Designing a minibinder against a DUF4283 domain-containing protein

The target was a DUF4283 domain-containing protein from the grass Panicum hallii, possibly a single domain of it. Its binding site spanned strands, short helices and loops near both ends of the chain.

Target sequence: MEAQLSWGAVTAIWEDPAAVSVAGLPVVLQVMNLRPWPDAPGSGWRAMLLSDGHHFISAALPPYVAASPAALGMREGAVVHFPNFELRVEVRKRLIIPKELVVLQTEWITIGNPKLYQPAH

Starting binder, 92 residues: NPPGSFEAIDAYMNSPEVRKYIDHGGPDTEEDKRAARELGRLNLQLVRARAERKRTKKGSKRYRELEAEIARVYAEWSRLAPERRRVVRARQ

Folding the sequences together gives this model.
């Protein structure tokens, strides 16, 4: 089964984070970057950039998810289904915290030309 | 909660490897912003309709109406979403 990215999902998260947090938004996103957590690399948390094709957004992968067998294929280029996530919100910041994941496939190139989402004032 | 939360994310987003993705992607064009906003609107319609369906009696007329609405919105989103392909961007 060939996966389609959730084009527009990052915009939805930025435009109405309350609705997304309350109702949920299953997404398929591409991993652009994956690193140990800054200043706490032993924490088990991983920092990520996730792309919907149009935009990328920061994410924090919890240790219990990162350590699970489901995460074995997590790497730059991976196309990943996130059935659910928590969303941390500030005025100019959003952070996705996945609760579970399914790696669907790996692409060796970035799909689309994702840009940093630039919120209006 | 991840250690340091948004302070740590700020550090991550300012790291050299993330800054290169920001620089490479450049600013949103008006055409891309319009497309992403429309697809974002459809995503939010799905979010709201699915939430209402969850609190609606299964088998009711309203439930069936919501199923039809969700299918219609998803189909519209699918028609507008770029096809998934290997994309080789022109290098500069």
């Amino acid at each position: 089964m060939e996966a389609q990215l959730s084009w527009g999902a990052v915009t939805a998260i930025w435009e109405d984070p309350a609705a997304v947090s309350v109702a949920g938004l299953p997404v398929v996103l591409q991993v652009m970057n994956l690193r140990p957590w800054p200043d706490a690399p032993g924490s088990g948390w991983r920092a990520m950039l996730l792309s919907d094709g149009h935009h990328f957004i920061s994410a924090a992968l919890p240790p219990y998810v990162a350590a699970s067998p489901a995460a074995l294929g997590m790497r730059e280029g991976a196309v990943v289904h996130f059935p659910n996530f928590e969303l941390r919100v500030e005025v100019r910041k959003r952070l996705i915290i996945p609760k579970e994941l399914v790696v669907l496939q790996t692409e060796w190139i970035t799909i689309g030309n994702p840009k940093l989402y630039q919120p209006a004032h | 909660n991840p250690p340091g939360s948004f302070e740590a994310i700020d550090a991550y987003m300012n790291s050299p490897e993330v800054r290169k993705y920001i620089d490479h992607g450049g600013p949103d064009t008006e055409e891309d912003k319009r497309a992403a906003r429309e697809l974002g609107r459809l995503n939010l319609q799905l979010v709201r309709a699915r939430a209402e369906r969850k609190r609606t009696k299964k088998g009711s007329k309203r439930y069936r109406e919501l199923e039809a609405e969700i299918a219609r919105v998803y189909a519209e989103w699918s028609r507008l979403a770029p096809e998934r392909r290997r994309v080789v961007r022109a290098r500069q």

The binder's first two helices lay across the target's strands, around L49, F56 and L95. Helix 3 ran past target A9, A12 and L25, and helix 4 met the target's N-terminal loop at W7. Every structure and binding outcome described here was computed rather than measured. Each mutant was made from, and compared with, the best design so far, called the baseline.

The first mutant was A36→Y/R84→K, and it was predicted to bind about as tightly as the baseline. In helix 3, the tyrosine kept alanine's contact with target H54 and also reached W7 and H55. In helix 4, the lysine gave up arginine's packing, its salt bridge to target E107 and its hydrogen bond to the backbone of A3. Gain and loss may have cancelled, or both may have been small. Neither mutation was kept.

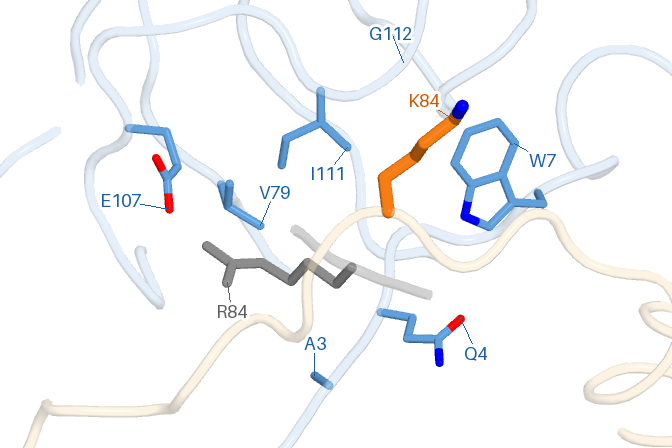
R84→K near target A3, E107 and I111, with the old side chain gray, the new one orange and target residues blue. The close-ups each come from a single predicted structure, whose polar contacts are dashed; some don't hold up in repeat predictions, and the text doesn't count them.

Against the baseline, P2→V/G40→Q was predicted to be far worse. The proline, in the binder's opening loop, had rested on target W37, W45 and A60, whereas valine found no lasting contact. In helix 3, glutamine pressed against target T11 and A12, which glycine had only grazed. Losing a rigid ring from an aromatic surface could explain the drop, as could crowding a close helix contact.

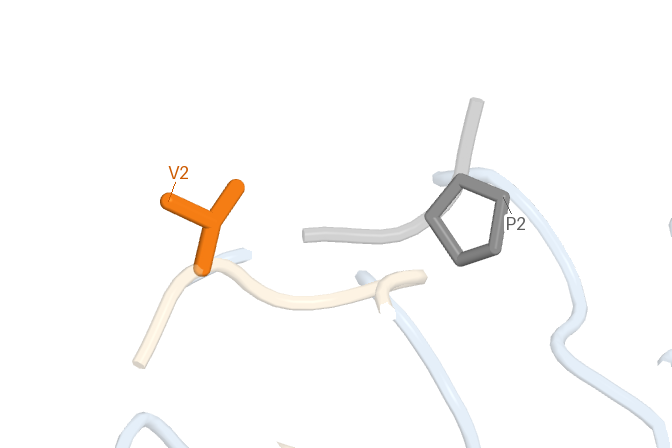
P2→V, with the old binder laid onto the new pose and no target residue close enough to be drawn.

As for E83→L/R89→Y, the mutant was expected to bind much like the baseline and was set aside. Both positions lay in helix 4. Leucine lost glutamate's faint contact with target Q4, while tyrosine brushed target E2 where arginine had made no stable contact, so little changed at the interface.

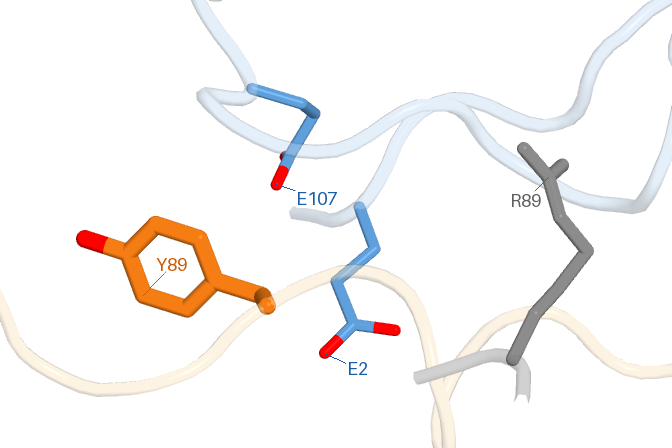
R89→Y near target E2 and E107, with the old binder laid onto the new pose.

Next came Y12→R, which gave a far looser predicted binder. This helix 1 tyrosine had packed against target N33, R35, A47 and M48, and hydrogen-bonded to N33 and the backbone of L49. Arginine packed only against target P38 and brought its positive charge close to R35. The site appeared to need a ring with a polar tip, and charge repulsion probably added to the cost of removing it.

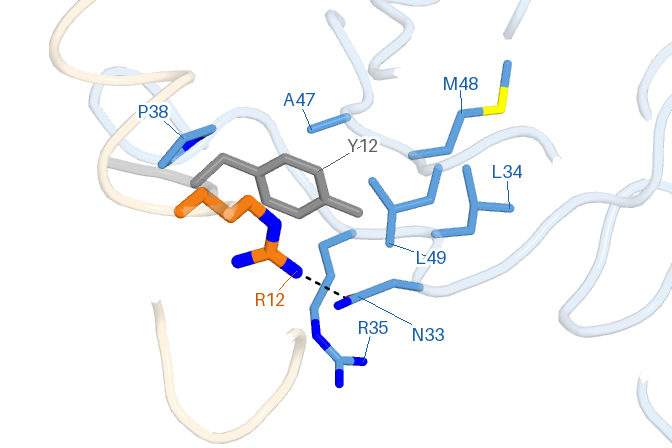
Y12→R among target N33, R35, P38, A47, M48 and L49.

Compared with the baseline, L44→V came out worse in the prediction. Leucine in helix 3 had spanned target A12 and D16, but valine reached only D16. Valine is shorter and less favorable in helices, and either property may have mattered.

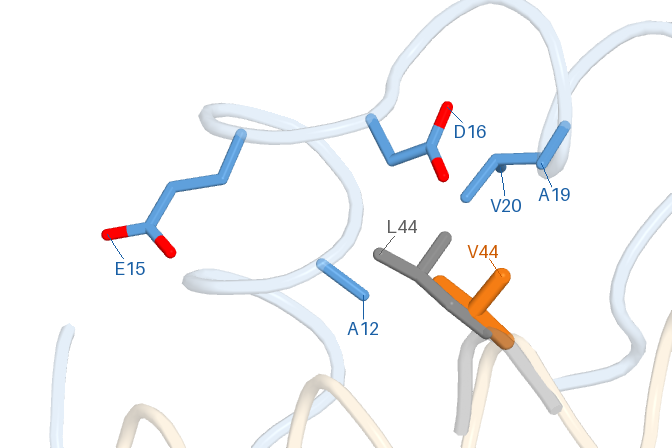
L44→V beside target A12, E15 and D16.

With I9→M/A51→K, modelled binding was about unchanged, and the baseline stayed. Methionine in helix 1 retained isoleucine's contacts with target S58 and L95 and exchanged W37 for K93, suggesting room for another hydrophobic shape. In helix 3, alanine had skimmed target A23, and lysine did little more against V22 and A23.

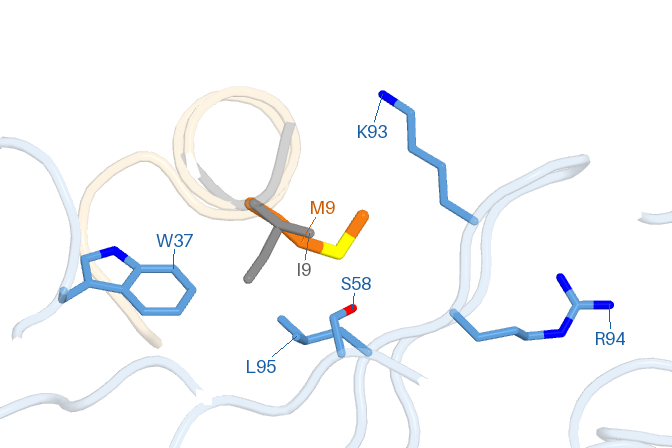
I9→M among target W37, S58, K93 and L95.

The next mutant, P82→S/V87→A in helix 4, was predicted to be about as tight a binder as the baseline and was not kept. Proline had packed against target W7 and made a backbone hydrogen bond to Q4, which serine merely brushed. Neither residue at binder position 87 held a steady contact. Binder R84 and R85 settled against target W7, perhaps compensating.

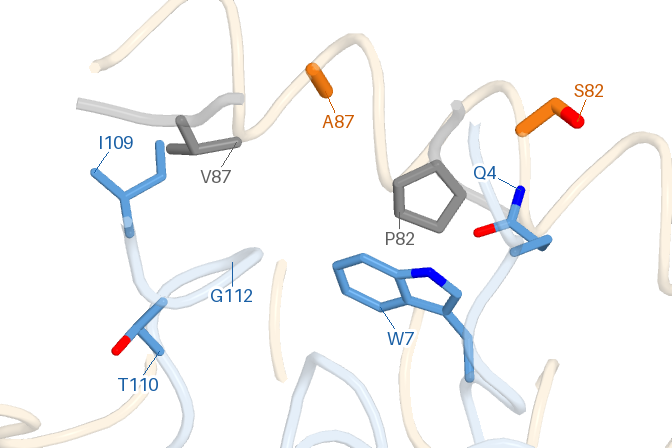
P82→S/V87→A near target Q4, W7, I109 and G112.

Relative to the baseline, V47→W was computed to be worse. Valine in helix 3 had fitted against target A19, V20 and L25. Tryptophan kept L25 but otherwise lay against target A9, A12 and V27. The large ring apparently could not occupy valine's niche, a reminder that more hydrophobic surface need not mean a better fit.

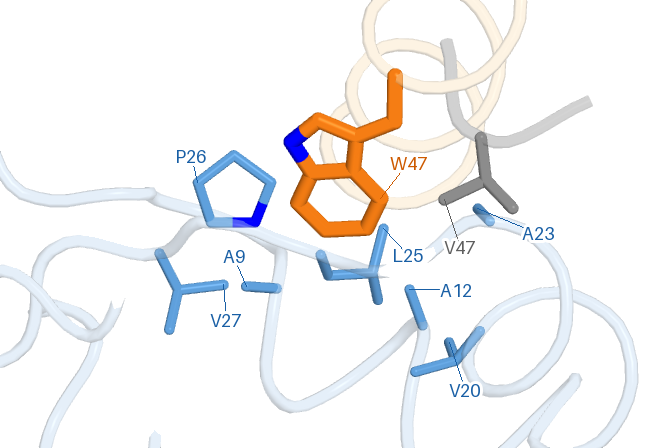
V47→W among target A9, A12, V20, L25 and V27.

As for N43→Y, the mutant was predicted to bind more tightly and became the baseline. Asparagine in helix 3 had touched target A9 and hydrogen-bonded to the backbone of W7. Tyrosine gave up that bond but packed across target S6, G8, A9 and L25. The small residues of this patch probably left room for a flat ring, whose packing outweighed the lost bond.

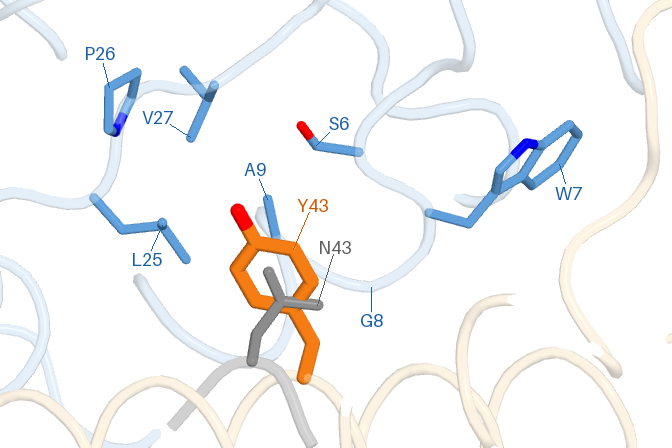
N43→Y beside target S6, W7, G8, A9 and L25.

On this new baseline, S5→F/A81→S gave a looser predicted binder. In the opening loop, phenylalanine traded serine's hydrogen bond to target R88 for packing against W37, W45, A60, L95 and I97. However, binder P2 lost target A60 and binder P3 lost target W37, so the ring may have displaced its own neighbors. In helix 4, serine barely reached target W7, where alanine had packed. Either mutation could have been responsible.

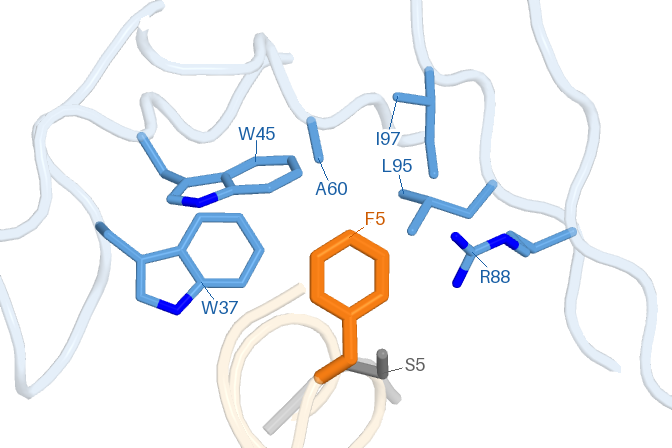
S5→F among target W37, W45, A60, R88, L95 and I97.

Set against the baseline, V18→K/L39→Y was predicted to be worse. Valine in helix 2 had covered target L49, whereas lysine only grazed N33. In helix 3, tyrosine met the same target residues as leucine, W7 and H54. Binder Y12 also lost its hydrogen bond to target N33. Replacing a hydrophobic contact with a charge was a plausible cause, although the bulkier tyrosine could not be excluded.

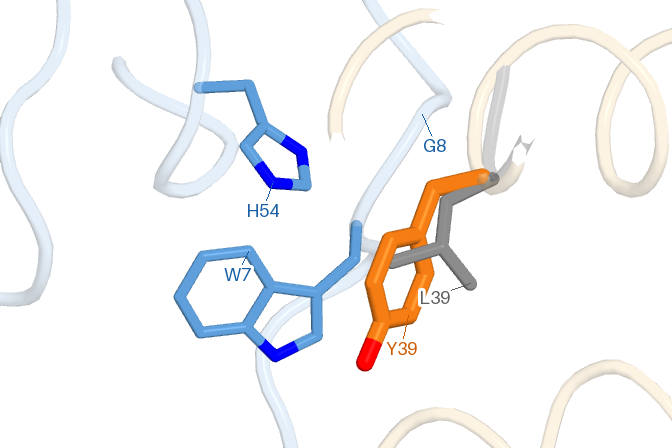
L39→Y beside target W7, G8 and H54.

With D28→E/R84→E, expected binding stayed near the baseline, and neither mutation was retained. Either acid at binder loop position 28 lay against target K115. In helix 4, glutamate lost arginine's packing on target E2 and A3 and its hydrogen bond to the E2 backbone. Binder R86 formed a salt bridge with target E2, possibly filling in. Once again, binder R84 looked replaceable.

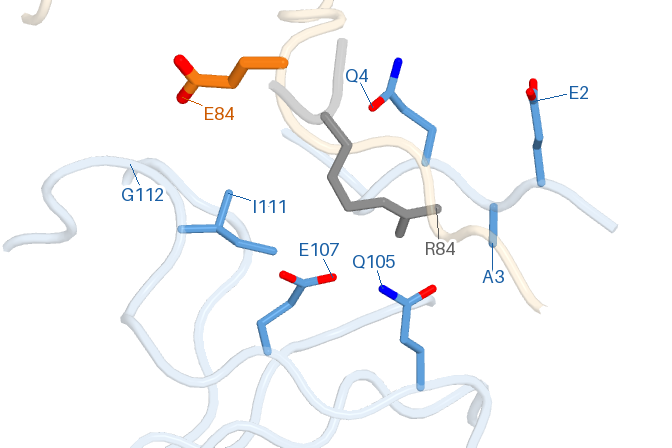
R84→E near target E2, A3, E107 and I111.

The mutant R50→Q was modelled as about as tight a binder as the baseline and was not adopted. Both side chains packed against target L25 from helix 3, which suggested that this contact used the carbon stem and did not need the charge.

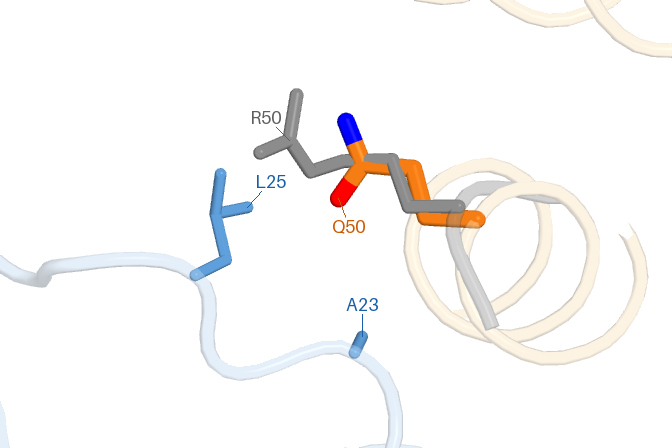
R50→Q beside target A23 and L25.

Beside the baseline, Y21→F was roughly equivalent in predicted binding, so tyrosine stayed. Phenylalanine in helix 2 preserved the packing on target M32, L49 and F56 but could not hydrogen-bond to the M32 backbone. The ring therefore seemed to matter more than the hydroxyl.

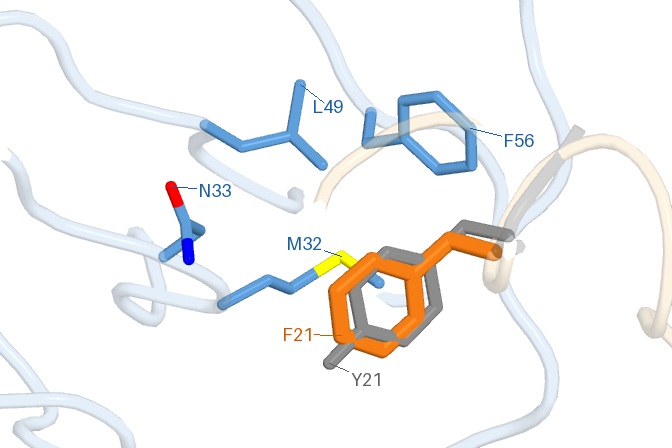
Y21→F among target M32, N33, L49 and F56.

As for R50→S/K54→P, both in helix 3, the mutant was computed to bind much like the baseline and was dropped. Serine still reached target L25 and also met A23, while proline lost lysine's hydrogen bond to the backbone of target V22. Proline often disrupts helices, and the contacts did not explain why it was tolerated here.

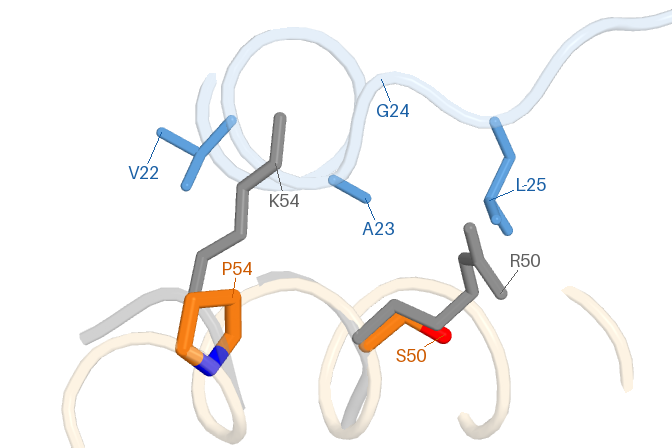
R50→S/K54→P along target V22, A23, G24 and L25.

Then came G26→K/R85→Q, which gave a tighter predicted binder and became the baseline. At binder loop position 26, lysine made the same backbone hydrogen bonds to target N113 and K115 as glycine. In helix 4, arginine had lacked a stable contact, but glutamine hydrogen-bonded to target E2, Q4 and W7 and to the backbone of A3 and L5, while packing against Q4 and W7. An amide both donates and accepts hydrogen bonds, which may suit this loop. However, the mutations came together, and binder D28 also gained a salt bridge to target K115, so glutamine could not be given sole credit.

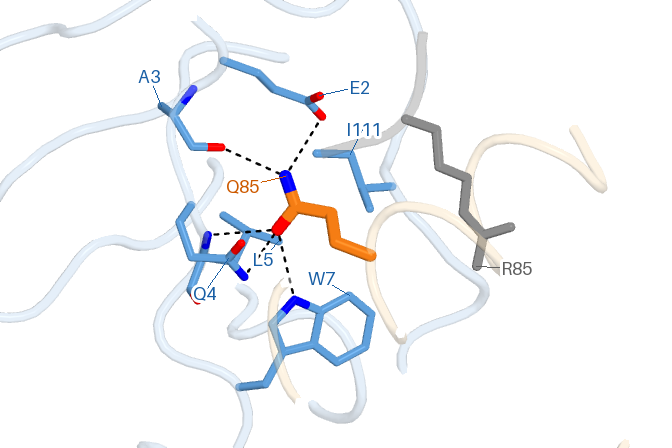
R85→Q among target E2, A3, Q4, L5 and W7, with the old binder laid onto the new pose.

Against that baseline, A8→E was predicted to be about equivalent and was not kept. Glutamate in helix 1 preserved alanine's packing on target W37 and added a hydrogen bond to it, but approached the negative charge of target D39. Repulsion may have offset the new bond.

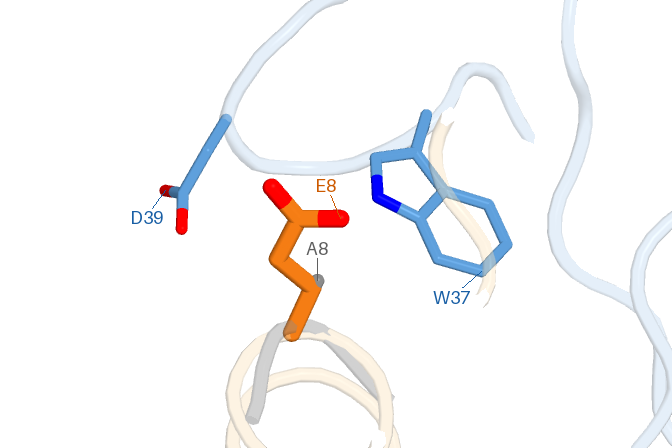
A8→E near target W37 and D39.

With K26→I, the binder was expected to hold the target much as before, so lysine remained. Isoleucine kept the backbone hydrogen bonds to target N113 and K115 and added packing on N113. Lysine's charge thus appeared unnecessary.

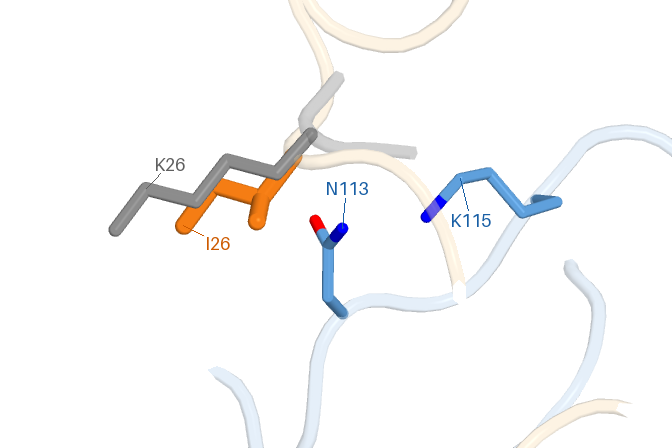
K26→I beside target N113 and K115.

At the same position, K26→P gave a binder predicted to be about as tight as the baseline, which again stayed. Proline preserved the same backbone bonds and leaned on target N113, although binder D28 lost its salt bridge to target K115. This loop seemed to bind mainly through its backbone. Whether replacing the flexible glycine had itself helped remained unresolved.

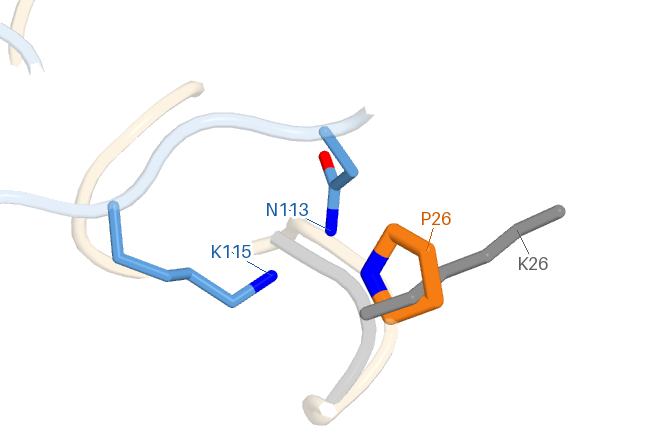
K26→P beside target N113 and K115.

The best design overall carried G26→K/N43→Y/R85→Q. It was predicted to bind better than the starting binder, with a confidently modelled interface.

Final sequence: NPPGSFEAIDAYMNSPEVRKYIDHGKPDTEEDKRAARELGRLYLQLVRARAERKRTKKGSKRYRELEAEIARVYAEWSRLAPERQRVVRARQ

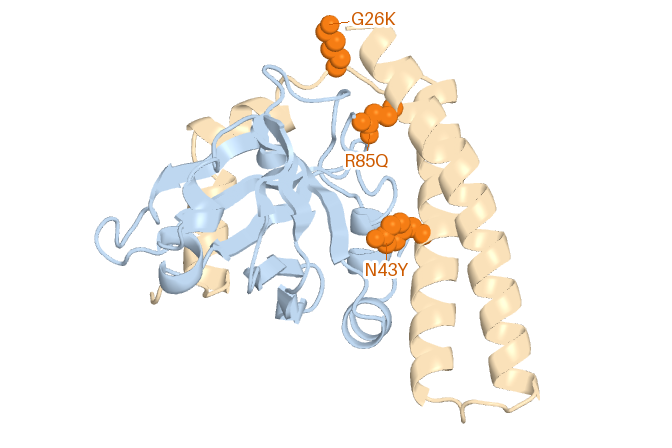
The final complex, with the target pale blue, the binder pale orange and the side chains from G26→K/N43→Y/R85→Q as orange spheres.

Taken together, the predictions favored tyrosine at binder position 12, packing and hydrogen-bonding beside target N33 and R35, and tyrosine at binder position 43, covering target S6, G8, A9 and L25. Nearby in helix 3, they preferred leucine at 44 and compact valine at 47. Over the target's strands, they were consistent with hydrophobic binder residues at 9 and 18 and an aromatic ring at 21. They also favored glutamine at binder position 85, facing the target's N-terminal loop, together with replacement of glycine at 26, where lysine, isoleucine and proline served about equally. Binder positions 8, 50 and 84 tolerated change.

The predictions argued against arginine at binder position 12, a shorter branched residue at 44 and a bulky ring at 47. With less certainty, because the mutations were paired, they favored leaving the binder's P2 and P3 undisturbed on target W37 and W45, keeping binder position 40 small and avoiding a charge at 18.